# Mutating a nanobody against a Roseimicrobium DUF1559 protein

The target is a DUF1559 domain-containing protein from Roseimicrobium, possibly just one domain of it: MRQAAERREVAQGISNCRQIIVAMRIYSADGRGTYVDDHRMGEDLSKPKTANEALRVLFQQGISNNEAIFGCPHSPFVPDGNIGVAPDFKDALTPGENHWILTIGLSDSNSGSTPLVYENAAVARWNPKWNADAKLKPVPGRTWTKGIIIGMNDSSVALQKLATPEGSEVPLKELGKGENLFTQHEDFDVLDVARKAD

The starting nanobody, numbered sequentially rather than by an antibody scheme: QVQLQESGGGLVQAGGSLRLSCAASRSIYFPYRRNWYRQPPGMQRELVATIGIRGFTDYADSVKGRFTISRDRARNTVYLQMNSLKPEDTGVYYCNAEKFDLSQLELEEYWGQGTQVTVSS

Predicted starting complex, target first:
């Protein structure tokens, strides 16, 4: 029963992640292939500072009206369902309301095997590290019993194994060449979640 | 459901201008591509202009430099400014919107009823 519950919870997380990636690909299909980290609306040239700010554009553009997909079971980051009103949707993904972090600088024409959207990490940079000591606990960087959900540029989403079963800062398990899903590519930057102020 | 309504068509002499409008029935975002198509007499409907959700535009070669698509997000309306009109621009002009339903993973299309544009020589 508990293993069956976790499998259903992982499936929900995978579904949420896939929906976010599909929404991001809808956004990218509109001319230049770039994702939500590349805001070109209006004359503001500032780049988003958090995954929350970047992803809010999906509500502002009407691609999503469902904040719940930005959550995940056992996350400390819980969307409240209130996205606010057009045109800004200021209440969408306020600090603490988004579980997912993003690769910065990708386009939909980059390699399909590049990680794009994944679960928030204890170390939120390229080759992220998760807290495998916090399995299923609602704390930042927590993992599942068997890994962490990673969504790829080609829209595939799967649970990926960590390098070790324990540790406070553990990367993904290596592939057969001494590299993992992240390190097999050139380095990109990662856009972290916005946390509530302490 | 979204309903689209075109306006601004009419009779104009060659070299003239018209501005078509396409208002959507809902007052919130129209999230996807907004398109103008036209159907010349006795011919198939053809794409004329596109504006995407991010504001990038594309045009058929036959209208580049003469037609401009634009969007007013506050009014939920898309425009087609048609300058230097030619008799071959004659036809019924339709606005179209492509909406992706993320919850159903389906692409939906919405069409207006059309507005007649007639360009006399």
């Amino acid at each position: 029963m508990r293993q069956a519950a976790e499998r259903r919870e992982v499936a929900q997380g995978i579904s949420n992640c896939r929906q976010i990636i599909v929404a991001m690909r809808i956004y990218s299909a509109d001319g230049r292939g770039t994702y939500v980290d590349d805001h070109r609306m209006g004359e503001d040239l500032s780049k988003p500072k958090t995954a929350n700010e970047a992803l809010r554009v999906l509500f502002q553009q009407g691609i999503s009206n469902n904040e719940a997909i930005f959550g995940c079971p056992h996350s400390p980051f819980v969307p409240d369902g209130n996205i606010g009103v057009a045109p800004d949707f200021k209440d969408a993904l306020t600090p603490g309301e988004n579980h997912w972090i993003l690769t910065i600088g990708l386009s939909d024409s980059n390699s399909g095997s590049t990680p794009l959207v994944y679960e928030n990490a204890a170390v939120a940079r390229w080759n992220p590290k998760w807290n495998a000591d916090a399995k299923l606990k609602p704390v930042p960087g927590r993992t599942w019993t068997k890994g962490i959900i990673i969504g790829m540029n080609d829209s595939s989403v799967a649970l990926q194994k960590l390098a070790t079963p324990e540790g406070s800062e553990v990367p993904l398990k290596e592939l057969g060449k001494g590299e993992n899903l992240f390190t097999q590519h050139e380095d990109f930057d990662v856009l972290d979640v916005a946390r509530k102020a302490d | 459901q979204v309903q689209l309504q075109e306006s601004g068509g009419g009779l104009v002499q060659a070299g003239g201008s018209l501005r078509l409008s396409c208002a959507a029935s809902r007052s919130i975002y129209f999230p996807y591509r907004r398109n103008w198509y036209r159907q010349p007499p006795g011919m198939q409907r053809e794409l004329v202009a596109t504006i995407g959700i991010r504001g990038f535009t594309d045009y058929a070669d036959s209208v580049k430099g003469r037609f401009t698509i634009s969007r007013d997000r506050a009014r939920n309306t898309v425009y087609l400014q048609m300058n230097s009109l030619k008799p071959e621009d004659t036809g019924v002009y339709y606005c179209n919107a492509e909406k992706f339903d993320l919850s159903q993973l389906e692409l939906e299309e919405y069409w207006g009823q059309g507005t007649q544009v007639t360009v006399s020589s």

Every structure here, and every verdict on whether binding rises, falls or holds, is computed rather than measured.

## 1. F30R+R54E+G55D

Once this mutant is adopted, the binder is predicted to bind far more tightly. The starting nanobody has no reliable placement on the target, and this one does. In CDR2, Glu54 hydrogen-bonds to the target's Tyr27 and His39, both plausible donors for a carboxylate, while its backbone bonds to Gln61. In CDR1, Arg30 bonds to the target's Asn65 and Phe59 backbone and rests against Phe89. Asp55 makes no lasting contact.

The mutations arrive together, so none gets sole credit. This becomes the template, the best design so far and the base for further mutations.

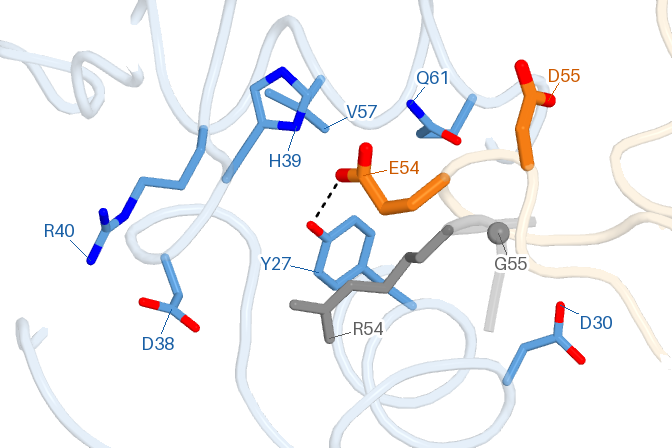
R54E+G55D near the target's Tyr27, His39 and Gln61, with old side chains gray, new ones orange and target residues blue. Dashes in these pictures mark polar contacts in a single prediction; the text counts only contacts that most of the models share.

## 2. R30Y+G52S+I53T+F56G

These mutations make predicted binding much weaker, leaving no dependable pose. Tyr30 lacks the arginine's reach and charge, Thr53 puts a hydroxyl where isoleucine lay against the target's Tyr27, Asp30 and Ile63, and Gly56 removes a ring that covered the target's Gly31 and Arg32. Ser52 adds bulk near the target's Asp30. Any of these could contribute.

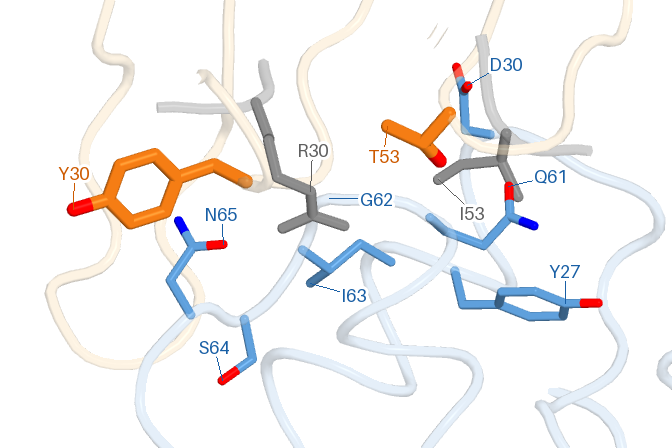
R30Y+I53T laid onto the template's pose, near the target's Tyr27, Asp30, Ile63 and Asn65.

## 3. R30K+Y32S+F56D+L105R

Against the template, this mutant loses heavily on predicted affinity and has no clear docking position. Lys30 keeps the charge but offers fewer hydrogen-bonding options. The other mutations remove greasy surface: Tyr32 sat on the target's Ile26 and Gly62, Phe56 on Gly31 and Arg32, and Leu105 on Val22. Polar replacements probably cover these spots poorly.

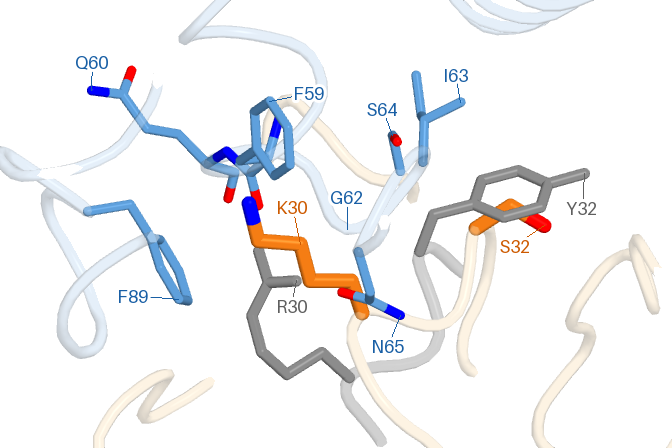
R30K+Y32S on the template's pose, beside the target's Phe59, Gly62, Asn65 and Phe89.

## 4. L102E

With L102E in place, the binder is expected to bind far more loosely, and the model can no longer place it. Leu102, in CDR3, nestles against the target's Val22, Ala23 and Ser64. A glutamate would have to shed water there with no positive partner among those residues, which likely explains the cost.

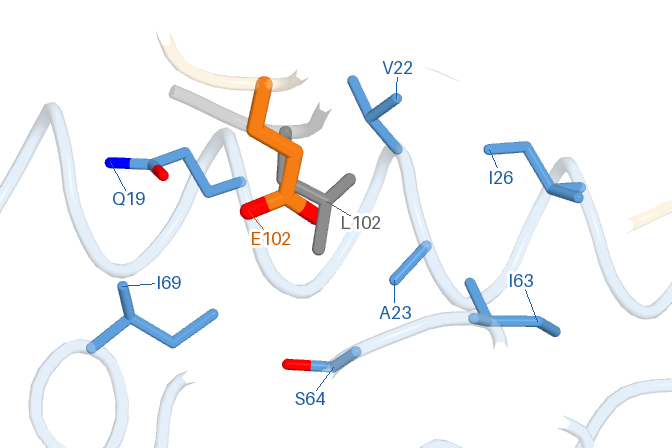
L102E on the template's pose, among the target's Val22, Ala23 and Ser64.

## 5. I53V

I53V makes predicted binding stronger. Valine keeps the packing against the target's Tyr27 and Asp30 and the backbone hydrogen bond to Asp30, but no longer reaches Ile63. A lost contact does not explain a gain, though the shorter side chain may let CDR2 settle more comfortably. Val53 joins the template.

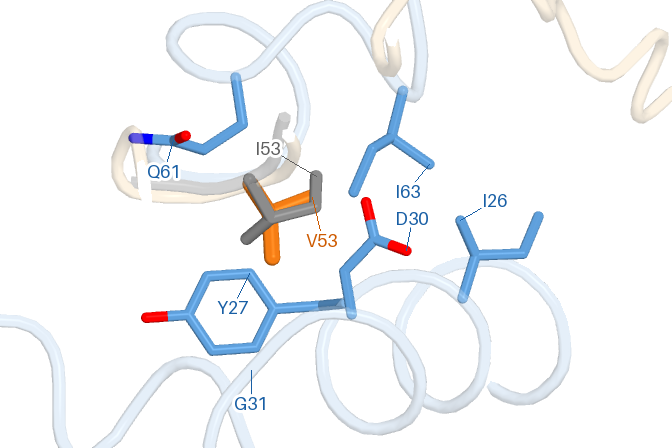
I53V beside the target's Tyr27, Asp30 and Ile63.

## 6. Y32S+V53F+L105N

Compared with the template, this mutant loses badly on modelled affinity, with no trustworthy pose. Ser32 and Asn105 withdraw hydrophobic cover from the target's Ile26 and Val22. Phe53 meanwhile brings a large ring to the spot by Tyr27 and Asp30 where a smaller residue just helped. Lost packing and crowding are both plausible causes.

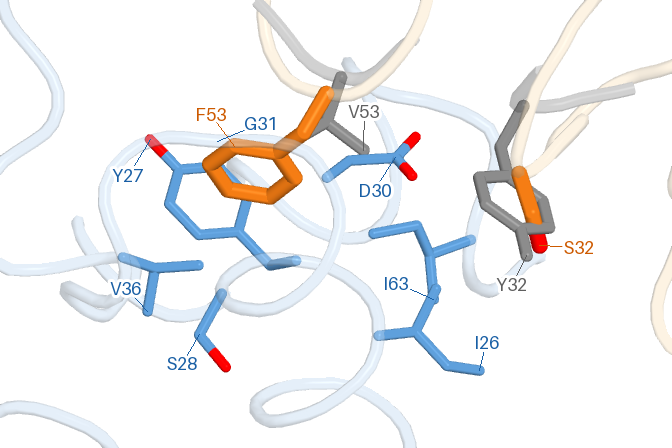
V53F+Y32S on the template's pose, near the target's Ile26, Tyr27 and Asp30.

## 7. F100V

Once F100V is introduced, the binder is predicted to hold the target much more loosely, in no definite orientation. The CDR3 ring of Phe100 spans the target's Val22 and Ile26, which sit one helical turn apart. Valine is hydrophobic too, but probably too short to bridge them.

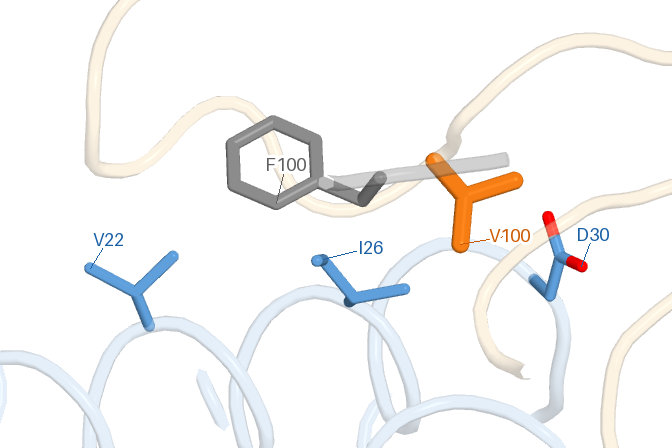
F100V on the template's pose, facing the target's Val22 and Ile26.

## 8. F56Y

F56Y makes computed binding far weaker, and the pose becomes uncertain. Phe56 lies against the target's Gly31 and Arg32, and tyrosine adds only a hydroxyl. The contacts do not explain why so small a change costs so much.

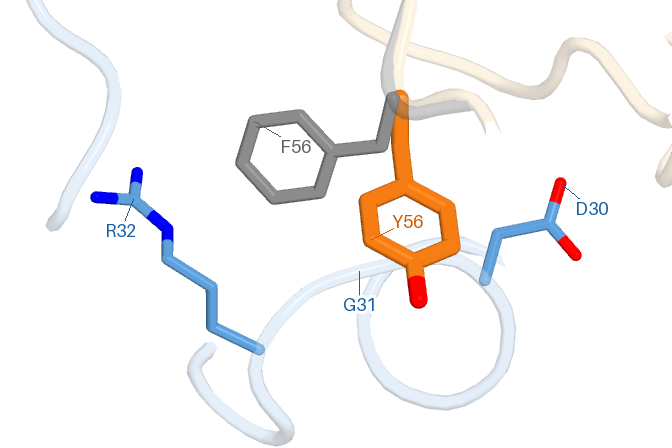
F56Y on the template's pose, next to the target's Asp30, Gly31 and Arg32.

## 9. I28N+F56L+Q104R+L107E

Against the template, this mutant wins on predicted affinity. Leu56 covers the target's Gly31 and Arg32 as phenylalanine did, so a ring is not required, and the binder's Val53 now touches Gly31 too. Positions 28, 104 and 107 make no persistent contact before or after, although all become more polar, which generally suits exposed sites. The source of the gain is unclear, and all four mutations carry forward.

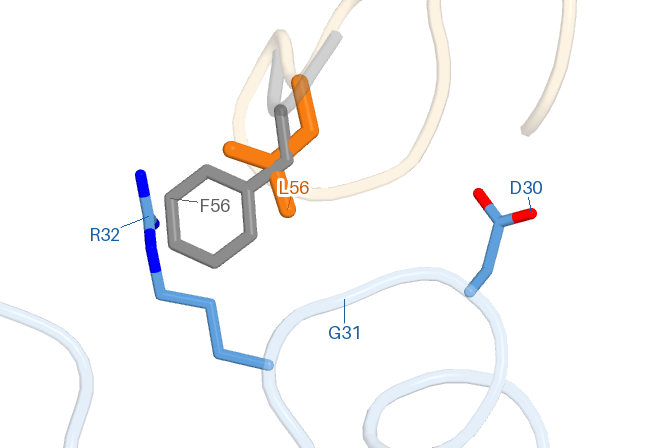
F56L against the target's Asp30, Gly31 and Arg32.

## 10. Y32L+G52M+L102M+L105Y

With these mutations, the binder is expected to bind much more loosely and lacks a convincing pose. Leu32 gives up the ring that lay on the target's Ile26 and Asp30, and Met52 adds a long side chain where glycine just grazed Asp30. Met102 and Tyr105 reshape the two leucines on the target's Val22. The new residues are all largely hydrophobic, which suggests that shape matters as well.

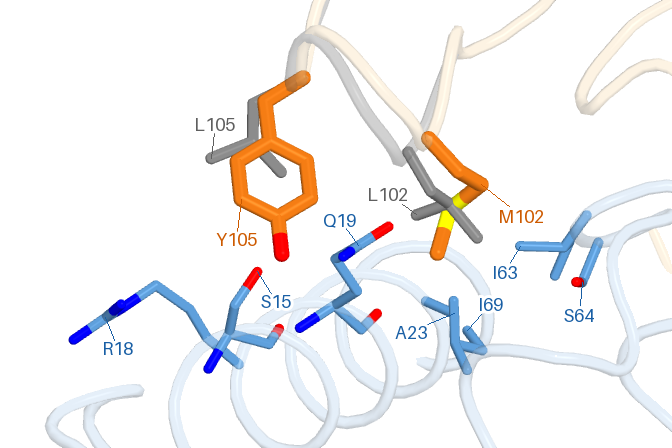
L102M+L105Y on the template's pose, near the target's Gln19, Ala23 and Ser64.

## 11. Y32D+E54R+L56V+L105F

This combination makes predicted binding far weaker, with no reliable placement. Restoring Arg54 removes the carboxylate that bonded to the target's Tyr27 and His39. Asp32 puts a negative charge where tyrosine touched the target's Ile26 and acidic Asp30, inviting repulsion. Val56 shortens the side chain at the target's Gly31 and Arg32, and Phe105 enlarges the one at Val22. Their effects cannot be separated.

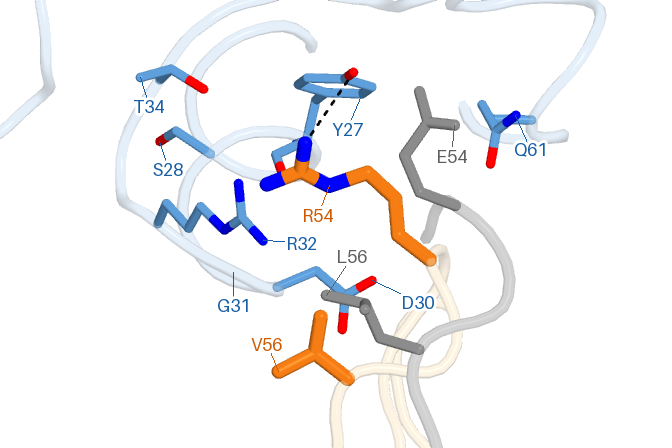
E54R+L56V near the target's Tyr27, Gly31, Arg32 and Gln61.

## 12. N28S+V53P+L56W+F100G

Set against the template, this mutant loses on computed affinity, and it docks differently. Pro53 leaves the target's Tyr27, Asp30 and Gly31 for Gly105, Asp187 and Phe188. Trp56 lies on the target's Thr34 and Ser107 and hydrogen-bonds to Ser107 and Ser109. Gly100 only brushes the target's Ile104 and Asp189, and position 28 stays out of contact.

Proline has no backbone NH to donate, and glycine cannot cover the target's Val22 and Ile26, so the original site may have lost its anchors.

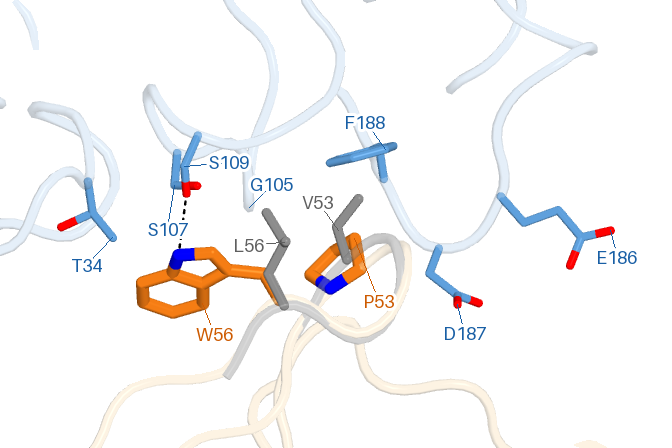
V53P+L56W with the template laid onto the mutant's pose, near the target's Thr34, Ser107, Asp187 and Phe188.

## 13. Y29P+R30I+P31F+L56R

Once this mutant is adopted, the binder is predicted to bind more tightly. Tyr29 made no stable contact, whereas Pro29 settles onto the target's Ala86 and Phe89, taking over a patch that Arg30 had been covering. Proline's compact ring suits such a nonpolar surface. Ile30 only skims the target's Gly62 and Asn65, and Phe31, like the proline it replaces, makes only glancing contact.

In CDR2, Arg56 trades leucine's packing for a hydrogen bond to the backbone of the target's Asp30, and Val53 loses touch with Gly31. Either loop could supply the gain. This is the new template.

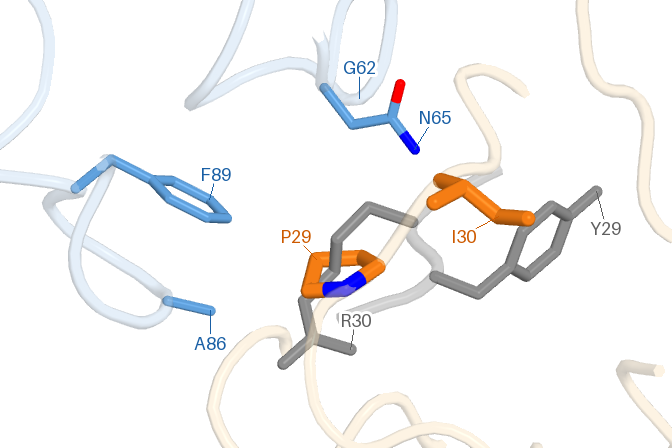
R30I+Y29P beside the target's Gly62, Asn65, Ala86 and Phe89.

## 14. F31L+R33S+R56K+L102F

These mutations make modelled binding much weaker, and the pose is no longer dependable. Ser33 cannot replace Arg33's salt bridge to the target's Asp30, and Lys56 may not reproduce arginine's bond to that residue's backbone. Phe102 could crowd the leucine's niche among the target's Gln19, Val22, Ala23 and Ser64. Leu31 alters only a marginal contact, making it a less obvious suspect.

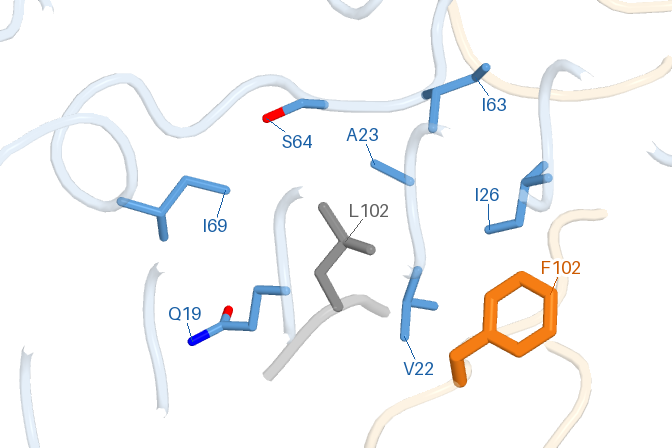
L102F on the template's pose, among the target's Gln19, Val22, Ala23 and Ser64.

## 15. N28D+I30L+Y32H

Against the template, this mutant roughly ties on predicted affinity. Asn28 has come to hydrogen-bond to the backbone of the target's Gly84 and touch Phe89, and Asp28, lacking the amide donor, does neither. In exchange, Leu30 reaches the target's Ala86 and Phe89, while His32 keeps a ring on Ile26 and adds a backbone-to-backbone bond with Gly62. Gains and losses appear to cancel, and the template stays.

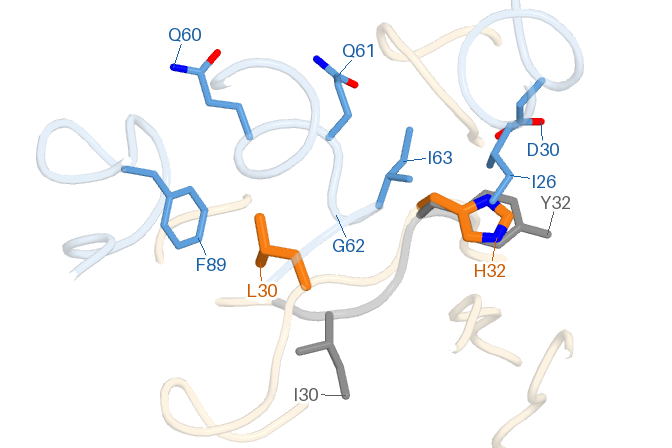
Y32H+I30L near the target's Ile26, Gly62 and Phe89.

## 16. P29N+Y32S+V53F+E54L

Carrying these mutations, the binder is expected to bind far more loosely, without a credible pose. Asn29 and Ser32 put polar groups where rings met the target's Ala86, Phe89 and Ile26. Phe53 again adds bulk by the target's Tyr27 and Asp30, and leucine at 54 cannot make glutamate's hydrogen bonds to Tyr27 and His39. Two loops are disturbed at once, so the blame is hard to assign.

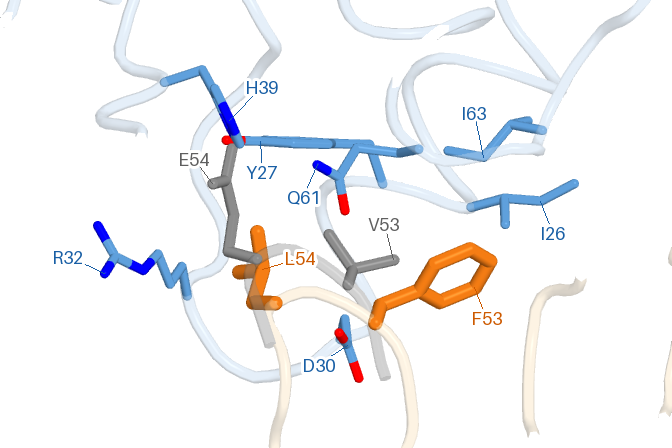
V53F+E54L near the target's Tyr27, Asp30, His39 and Gln61.

## 17. P29D+I30K+E54A+F100N

This set makes predicted binding much weaker and leaves the docking unresolved. Ala54 drops the side-chain bonds to the target's Tyr27 and His39. Asp29 and Asn100 offer polar groups to two hydrophobic patches on the target, Ala86 with Phe89 and Val22 with Ile26. Lys30 changes a peripheral contact and may matter less.

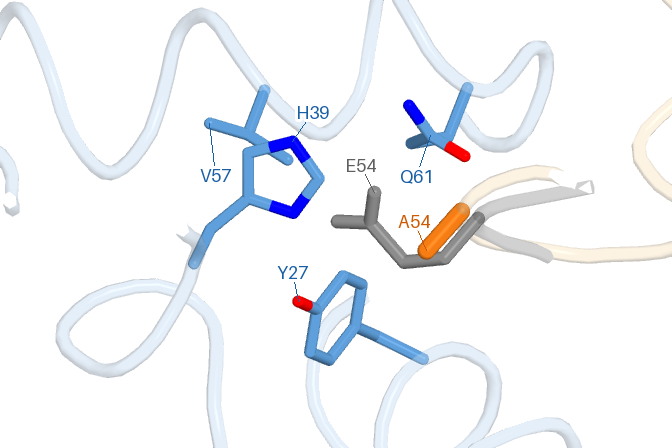
E54A facing the target's Tyr27, His39 and Gln61.

## 18. L102W

Against the template, L102W loses by a wide margin on predicted affinity, although it still docks at the same site. Trp102 keeps contact with the target's Gln19, Val22 and Ala23, swaps Ser64 for Ile26, and hydrogen-bonds to the Ile63 backbone. However, the binder's Leu105 comes away from Val22. The bulky indole may fit only by displacing its neighbor, a cost the new bond apparently does not repay.

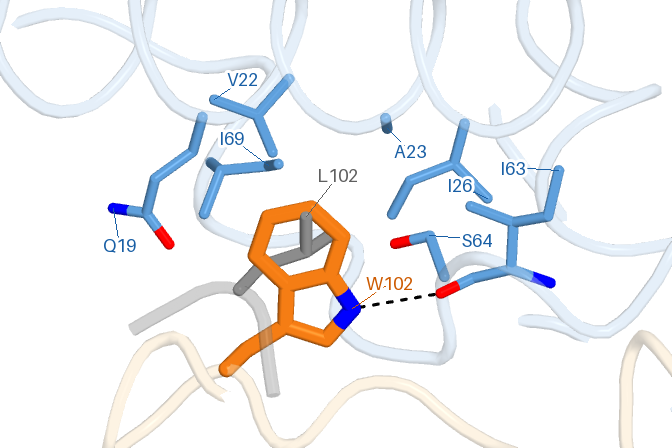
L102W among the target's Gln19, Val22, Ala23, Ile26 and Ile63.

## What this target wants

The best design overall is mutant 13, which also inherits from mutants 1, 5 and 9. It is confidently placed and predicted to bind far better than the start: QVQLQESGGGLVQAGGSLRLSCAASRSNPIFYRRNWYRQPPGMQRELVATIGVEDRTDYADSVKGRFTISRDRARNTVYLQMNSLKPEDTGVYYCNAEKFDLSRLEEEEYWGQGTQVTVSS

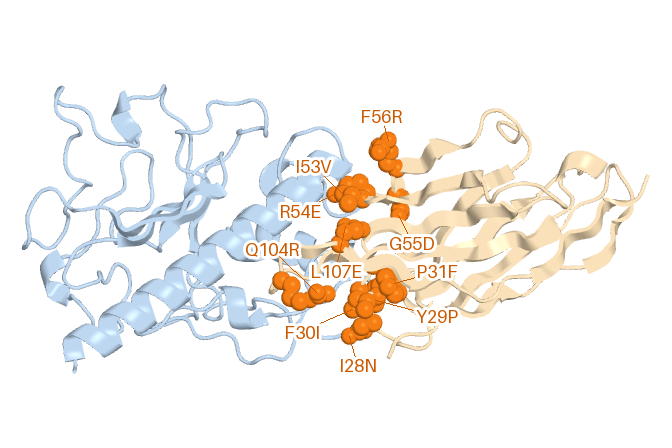
The final complex, with the target pale blue, the binder pale orange and side chains that differ from the start as orange spheres.

The predictions favor well-fitted hydrophobic cover on the target's helix at Val22, Ala23 and Ile26. The binder supplies it with Phe100, Leu102, Leu105 and a ring at 32, where tyrosine and histidine both seem workable. Single mutations give the firmest evidence: avoid shrinking 100 to valine, or giving 102 an acid or a tryptophan.

Around the target's Tyr27, Asp30 and His39, the models favor a small valine at 53, a hydrogen-bonding glutamate at 54, and Arg33 paired with Asp30, though 54 and 33 were changed only in combinations. Position 56 is less predictable: phenylalanine, leucine and arginine all appear in improved designs, yet tyrosine alone is very costly.

At the target's Gly84 to Phe89 loop, the preferred model uses an amide at 28 and a compact proline at 29. Framework Arg73, never mutated, adds hydrogen bonds to the target's Gln61 and Gln60 backbone. Overall, the predictions favor keeping these polar partners, keeping charge off the hydrophobic patches, and choosing side chains that fit over ones that are merely larger.